# Tuning a minibinder against a FixJ family response regulator

The starting design is a helical minibinder of 89 residues that lays its first two helices against the target, a bacterial FixJ family two-component response regulator.

Target sequence: MPARSYVAVIDDDESMCRSLSRLLQSAGLHPVAYLSAEDFLDDRLRVDFDCLLVDVQLGGMSGLELHRRLAACQVRTPFIYITAHDDPQVRTEAIAAGCAAFFRKTDAGVDILAAIHQAIERQH

Starting binder sequence: MEFSDEEFRRRLSNAESMLERLSRDVNYFQRFGRDGNEEHKERYREYLEEMFDDFGEFLIMLSFHPGFDRDEFEKYESEFLSLYKEFER

Modelled complex:
């Protein structure tokens, strides 16, 4: 069985999805990009993801709302937030929702990769 | 050209974030080659090369928007070119 690590990338900015996907690929991860939380939820053929990397602010359903929905369905996949704005209230809400990590879009790619690897390891 | 002013500002804010991360990733890359293995370094180089290509194209696309004035374009172009020069060293 191939131990491939799939990571969902959810951001309504296509360029950001491409940027993050390239970063993940450089580390041997397998990204799948979605331009909305709705697209992610509606994908009936989606793989079993090992981690989700989600923008807090999405054009439709927010990343926080997506996280709550997945938690209500008892999805335990690690959920990492990334945001354009370091809002303390948003960070507090993300922590309260049980995120594995919280990043700014300006944070170094190596730190994002390290958090993803750590989150995936804790699930085992 | 097709973006509302609100969408343009959001995309510009994301572009600024991407440029700042690219700067940090170039700095990491310059140190990585001194301590890491060559296979990891080469995959990361490819990531950065693709980021520079993508950002250059994105910046040009944004420059056609009427809300993206010459001073803003020249600022981002200068930062982009400076980072690319640093990356090539």

Binder helix 1 runs past the target's acidic Asp12 and Asp13, along its Lys105–Ala108 loop and on to Val110. Binder helix 2 rests on the target helix spanning Ser15 to Ser26. Every structure and verdict here comes from computation, with no affinity measured. Substitutions always refer to the binder.

## Ser17Thr and Arg21Leu

Q: What do these helix 1 substitutions do?

A: They are predicted to be damaging. Binder Ser17 touches target Lys105, while binder Arg21 hydrogen-bonds to target Ser19 and the Lys105 backbone. Leucine cannot make those bonds, a possible cause, but threonine arrives with it and the variant has no reliable pose.

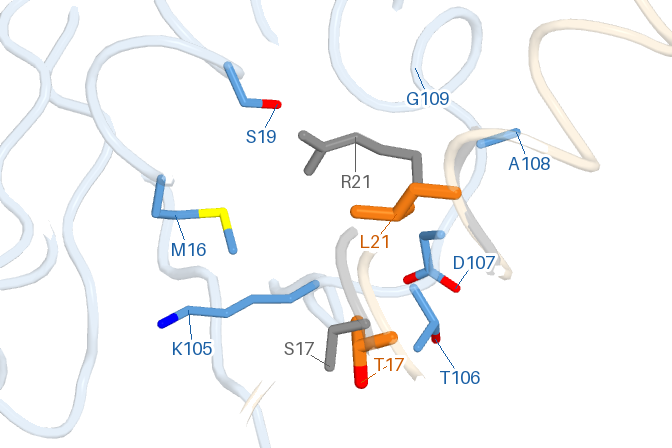
Arg21Leu and Ser17Thr, laid onto the earlier pose near target Ser19 and Lys105, with old side chains gray, new ones orange and target residues blue. The close-ups each come from a single predicted structure, whose polar contacts are dashed; the discussion ignores those that don't recur across predictions.

## Asn14Trp, Arg24Leu and Tyr28Leu

Q: How does a greasier helix 1 fare?

A: Predicted affinity is lower. The substitutions remove binder Asn14's hydrogen bonds to target Asp13 and Lys105, Arg24's salt bridge to target Asp107, and Tyr28's ring against target Val110. The new placement is uncertain, and any of them could be responsible.

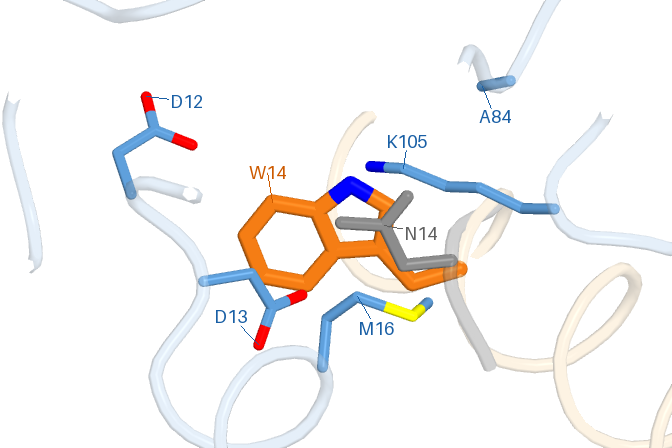
Asn14Trp, laid onto the earlier pose near target Asp13, Met16 and Lys105.

## Arg10Asn

Q: What happens with asparagine early in helix 1?

A: The predicted effect is negative. Binder Arg10 forms a salt bridge with target Asp12. Short, neutral asparagine may offer that acid no adequate replacement, though no dependable pose confirms this.

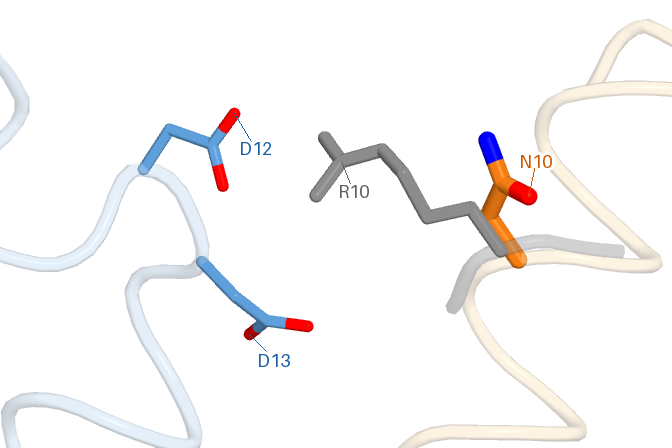
Arg10Asn near target Asp12 and Asp13.

## Tyr47Ile, Glu50Asp and Phe58Glu

Q: How does helix 2 take these substitutions?

A: They are computed to be unfavorable. Binder Tyr47 covers target Arg22, Leu23 and Ser26, Glu50 pairs with target Arg22, and Phe58 touches target Ser15. Smaller side chains might cover this helix less well, but the variant's binding geometry is unresolved.

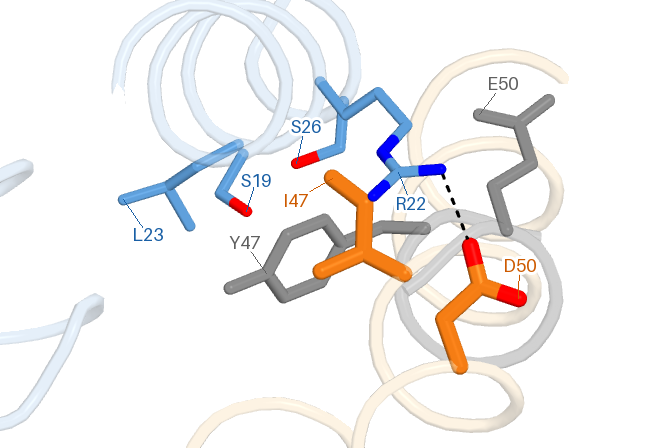
Tyr47Ile and Glu50Asp near target Arg22, Leu23 and Ser26.

## Arg11Lys, Met18Leu and Tyr44Trp

Q: What comes of three swaps within chemical families?

A: They are predicted to be advantageous, and all carry forward. Where binder Tyr44 only grazes the target, tryptophan packs against target Leu23, Val110 and Leu113. Binder Leu18 keeps target Met16 but leaves Ser15, and Lys11, like the arginine, merely brushes target Asp13. The larger ring on a hydrophobic patch is a plausible explanation, though it is not tested alone.

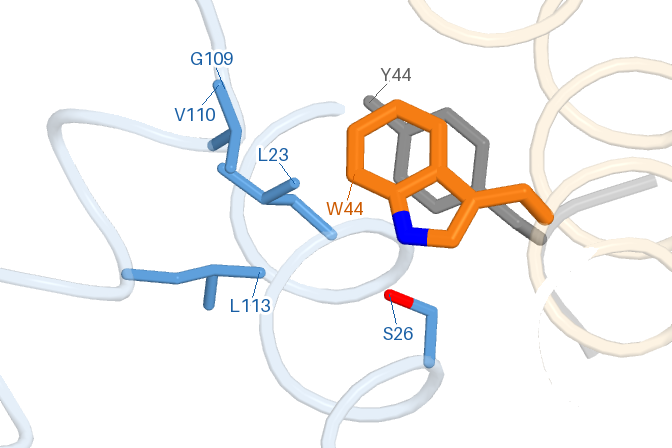
Tyr44Trp near target Leu23, Val110 and Leu113.

## Met51His

Q: How does histidine do in the middle of helix 2?

A: Predicted affinity is much lower. Binder Met51 lies against target Ser19, and the variant cannot be placed with confidence. A rigid, polar ring probably fits this spot less well than a flexible, nonpolar chain.

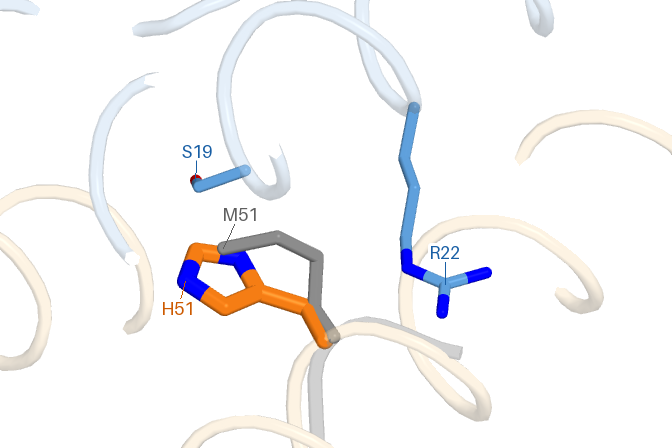
Met51His near target Ser19 and Arg22.

## Tyr28Phe and Asp54Gln

Q: What follows from one substitution in each interface helix?

A: The predicted effect is strongly negative. Binder position 28, beside target Val110, loses its hydroxyl, and position 54 loses the charge that pairs with target Arg22. The missing salt bridge is a reasonable suspect, but the changes are inseparable and the pose is unclear.

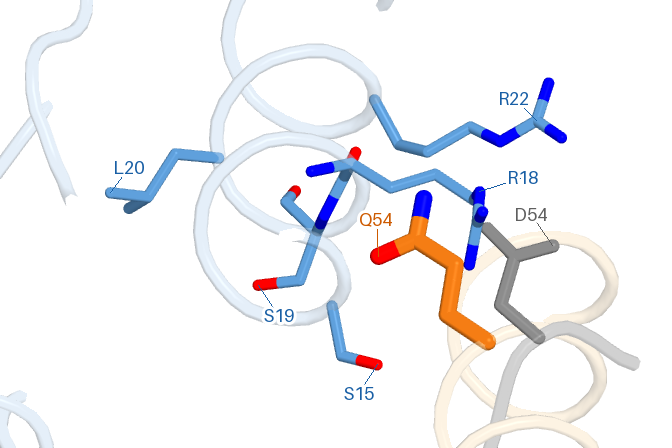
Asp54Gln, laid onto the earlier pose near target Arg18 and Arg22.

## Arg24Lys

Q: What does exchanging basic residues in helix 1 do?

A: It is computed to be favorable and is kept. Like arginine, binder Lys24 hydrogen-bonds to the target's Thr106 backbone and packs on Ala108. It gives up the salt bridge to target Asp107 but also sits clear of target Arg104 in this model. Reduced repulsion may contribute, although the contacts do not settle the cause.

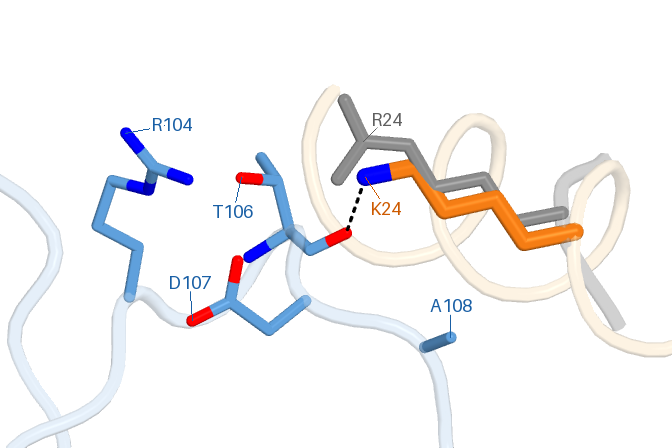
Arg24Lys near target Arg104, Thr106, Asp107 and Ala108.

## Glu20Leu, Tyr47Trp and Phe58Ala

Q: How does this reshaping of both helices turn out?

A: It is predicted to be severely damaging. Binder Glu20 normally rests on target Thr106, and Tyr47 and Phe58 on the target's Ser15–Ser26 helix. Tryptophan could crowd that helix, but without a trustworthy pose no single culprit emerges.

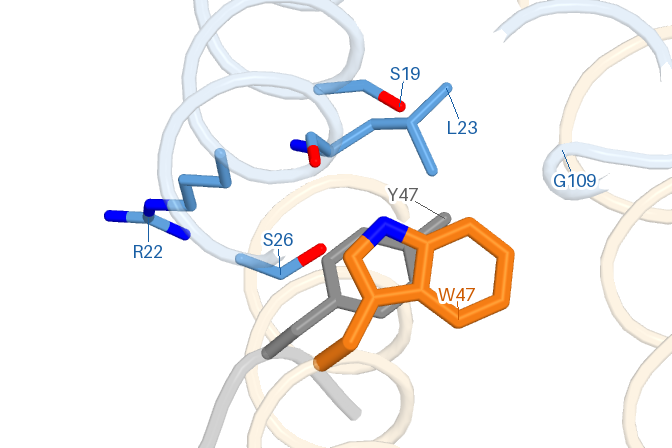
Tyr47Trp near target Arg22, Leu23 and Ser26.

## Ser17Phe and Phe58Asp

Q: What if helix 1 gains a ring and helix 2 trades one for an acid?

A: Predicted affinity is higher, and both substitutions join the best design so far. Binder Phe17 extends serine's contact with target Lys105 to Ala84 and Thr106. Binder Asp58 replaces packing on target Ser15 with a hydrogen bond and adds a salt bridge to target Arg18. Either the wider packing or the charge pairing could account for the gain.

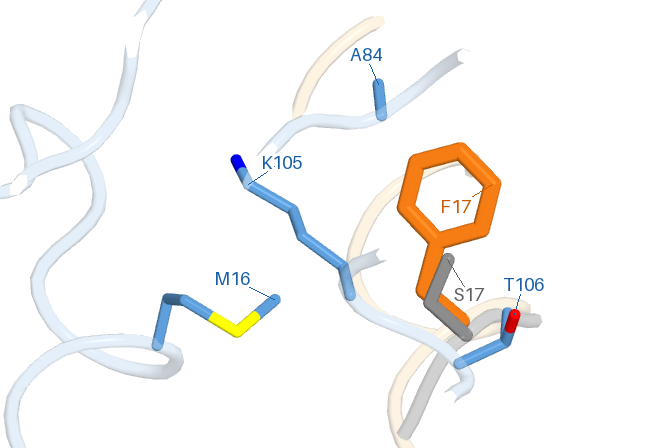
Ser17Phe near target Ala84, Lys105 and Thr106.

## Lys24Met and Tyr28His

Q: What results from these changes late in helix 1?

A: They are computed to be highly unfavorable. Binder Met24 packs on target Asp107 and Ala108 but cannot keep lysine's hydrogen bond to the Thr106 backbone. Binder His28 still touches target Val110, with a smaller, more polar ring, and binder Arg21 loses contact with target Asp107. The lost bond and the poorer hydrophobic match may both matter.

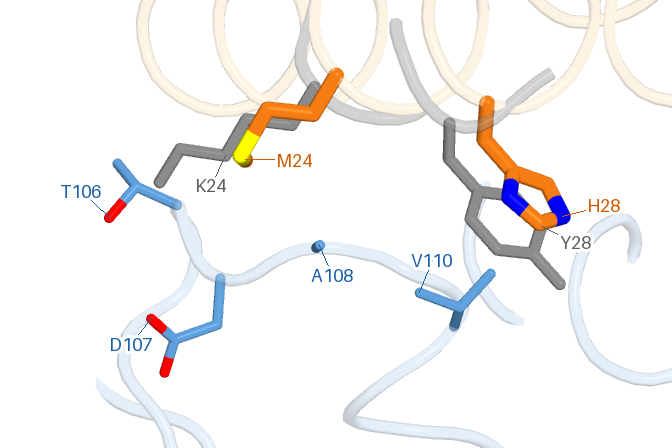
Lys24Met and Tyr28His near target Thr106, Asp107, Ala108 and Val110.

## Arg10Asp and Arg21Ser

Q: What is the effect of replacing these helix 1 arginines?

A: Predicted affinity is far lower, with no credible pose. Binder Arg10 now pairs with target Asp12 and Asp13, which should repel an aspartate. Serine is probably too short to bridge target Ser19 and the Thr106–Asp107 loop segment as binder Arg21 does.

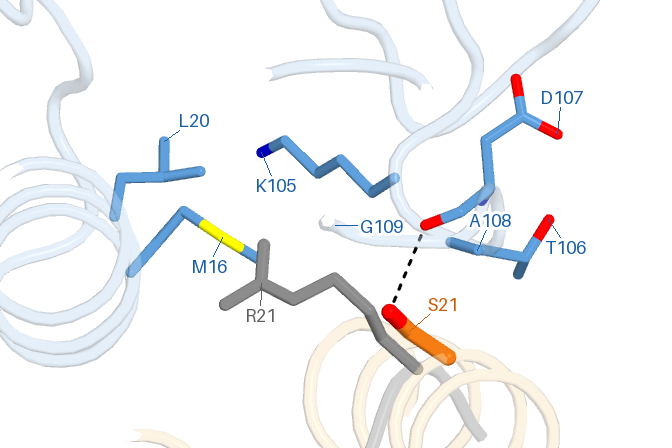
Arg21Ser near target Lys105, Thr106 and Asp107.

## Arg10His and Glu50Leu

Q: How does the design respond to losing two charges?

A: The predicted effect is positive, and both are retained. Binder His10 trades salt bridges for a hydrogen bond to target Asp12. Binder Leu50 loses its salt bridge to target Arg22 but still packs against it, perhaps suiting arginine's hydrocarbon stem. Neither is isolated. Binder Lys24 also turns up near target Arg104, weakening the earlier repulsion argument.

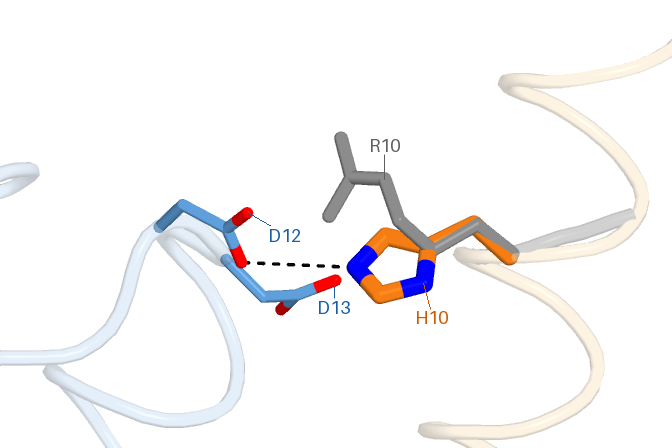
Arg10His near target Asp12 and Asp13.

## Glu72Leu

Q: What does leucine do in helix 3?

A: It is predicted to be tolerated, without gain, and is not kept. Neither side chain makes lasting contact with the target.

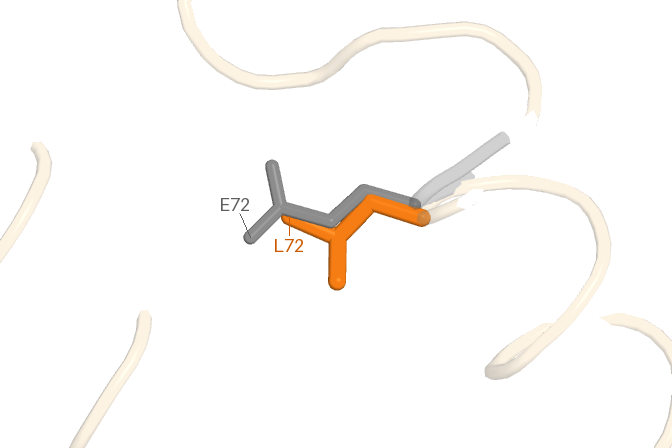
Glu72Leu, with no target residue close enough to draw.

## Glu2Asn and Arg89Gln

Q: What about neutral residues at the binder's ends?

A: Predicted affinity is essentially unchanged, so the best design so far stands. Both positions stay off the interface.

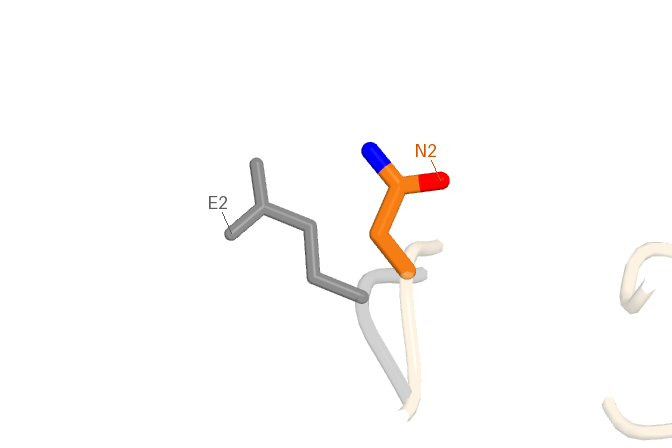
Glu2Asn, with no target residue close enough to draw.

## Ser4Thr

Q: How does an extra methyl group in the opening loop fare?

A: It is computed to be neutral and is left behind. Neither residue engages the target, and a hydrogen bond that appears between binder Asn14 and target Lys105 brings no evident benefit.

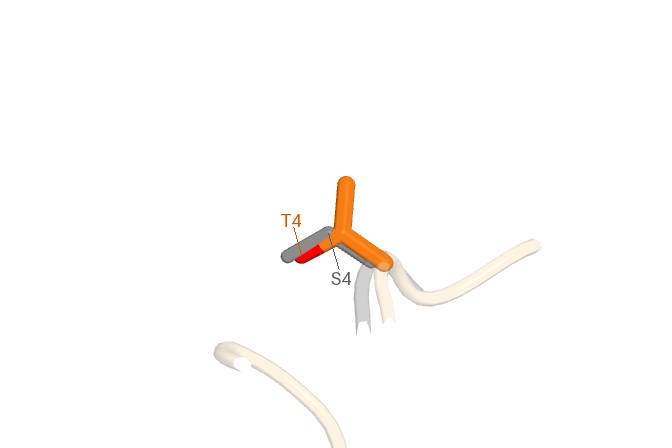
Ser4Thr, with no target residue close enough to draw.

## Leu18Met, Met51Leu and Glu72Leu

Q: What happens when methionine and leucine trade places and helix 3 gains leucine?

A: The combination is computed to be unfavorable. Binder Met18 keeps target Ser15 and Met16 but loses Ser19, which Leu18 has come to touch. Binder Leu51 keeps target Ser19 and adds Arg22. Since Glu72Leu alone is neutral, the cost probably lies in the fit at 18, 51 or both.

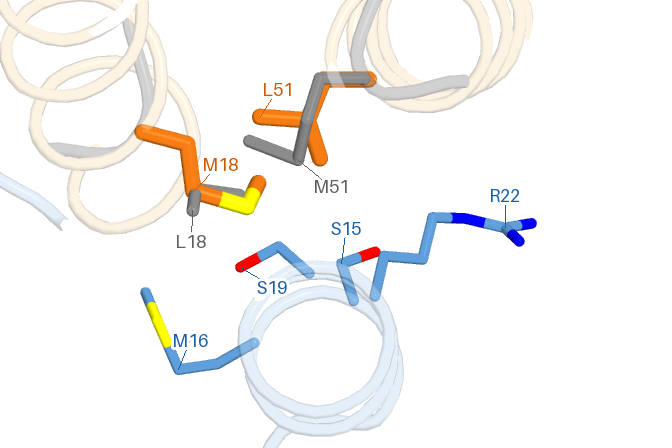
Leu18Met and Met51Leu near target Ser15, Met16, Ser19 and Arg22.

## Gly33Leu

Q: What does a side chain at the end of helix 1 do?

A: It is predicted to be tolerated but no better, and is not adopted. Neither residue holds a contact with the target.

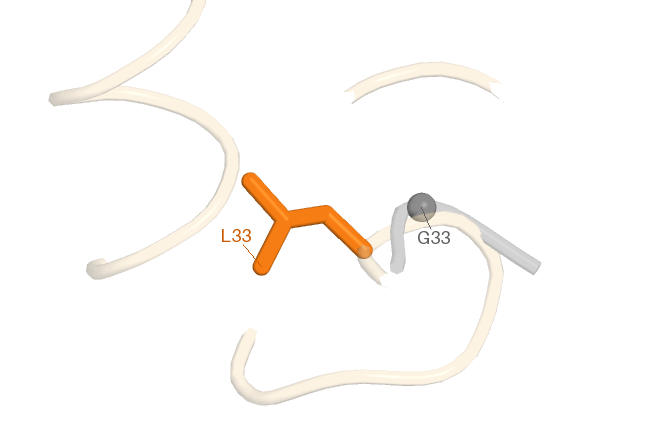
Gly33Leu, with no target residue close enough to draw.

## What this target wants

The best design overall carries Arg10His, Arg11Lys, Ser17Phe, Met18Leu, Arg24Lys, Tyr44Trp, Glu50Leu and Phe58Asp. Its interface is modelled with confidence, and its predicted affinity is far higher than the starting design's.

Final binder sequence: MEFSDEEFRHKLSNAEFLLERLSKDVNYFQRFGRDGNEEHKERWREYLELMFDDFGEDLIMLSFHPGFDRDEFEKYESEFLSLYKEFER

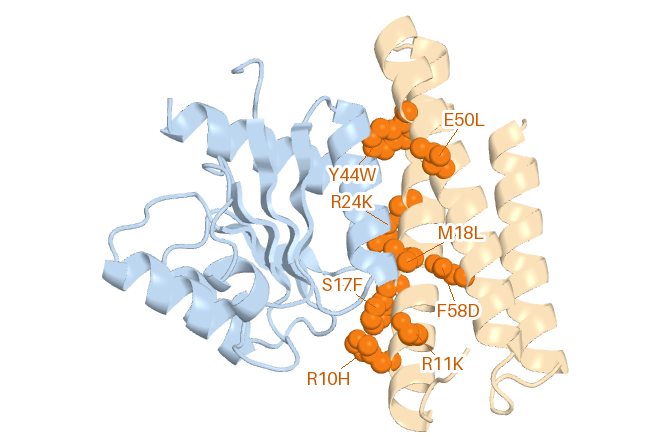
The whole final complex, with the target pale blue, the binder pale orange and side chains that differ from the start as orange spheres.

On binder helix 1, the predictions favor hydrogen-bonding side chains facing the target's acids and loop: His10 at Asp12, Asn14 at Asp13, Arg21 between Ser19 and the loop, Lys24 at the Thr106 backbone and Asp25 at the Gly109 backbone. Packing comes from Phe17 over target Ala84, Lys105 and Thr106, Leu18 over target Met16, and Tyr28 over target Val110.

On binder helix 2, they favor Trp44 against target Leu23 and Leu113, with Tyr47, Leu50 and Met51 covering the target helix. The acids Asp54 and Asp58 answer target Arg22 and Arg18.

The clearest things to avoid are binder Asn10 and His51, each predicted to be damaging alone. Replacing Arg21, Tyr28, Tyr47 or Asp54, or making position 24 nonpolar, also looks risky, though that evidence comes only from combined substitutions. The changes tried away from the interface offer no predicted gain.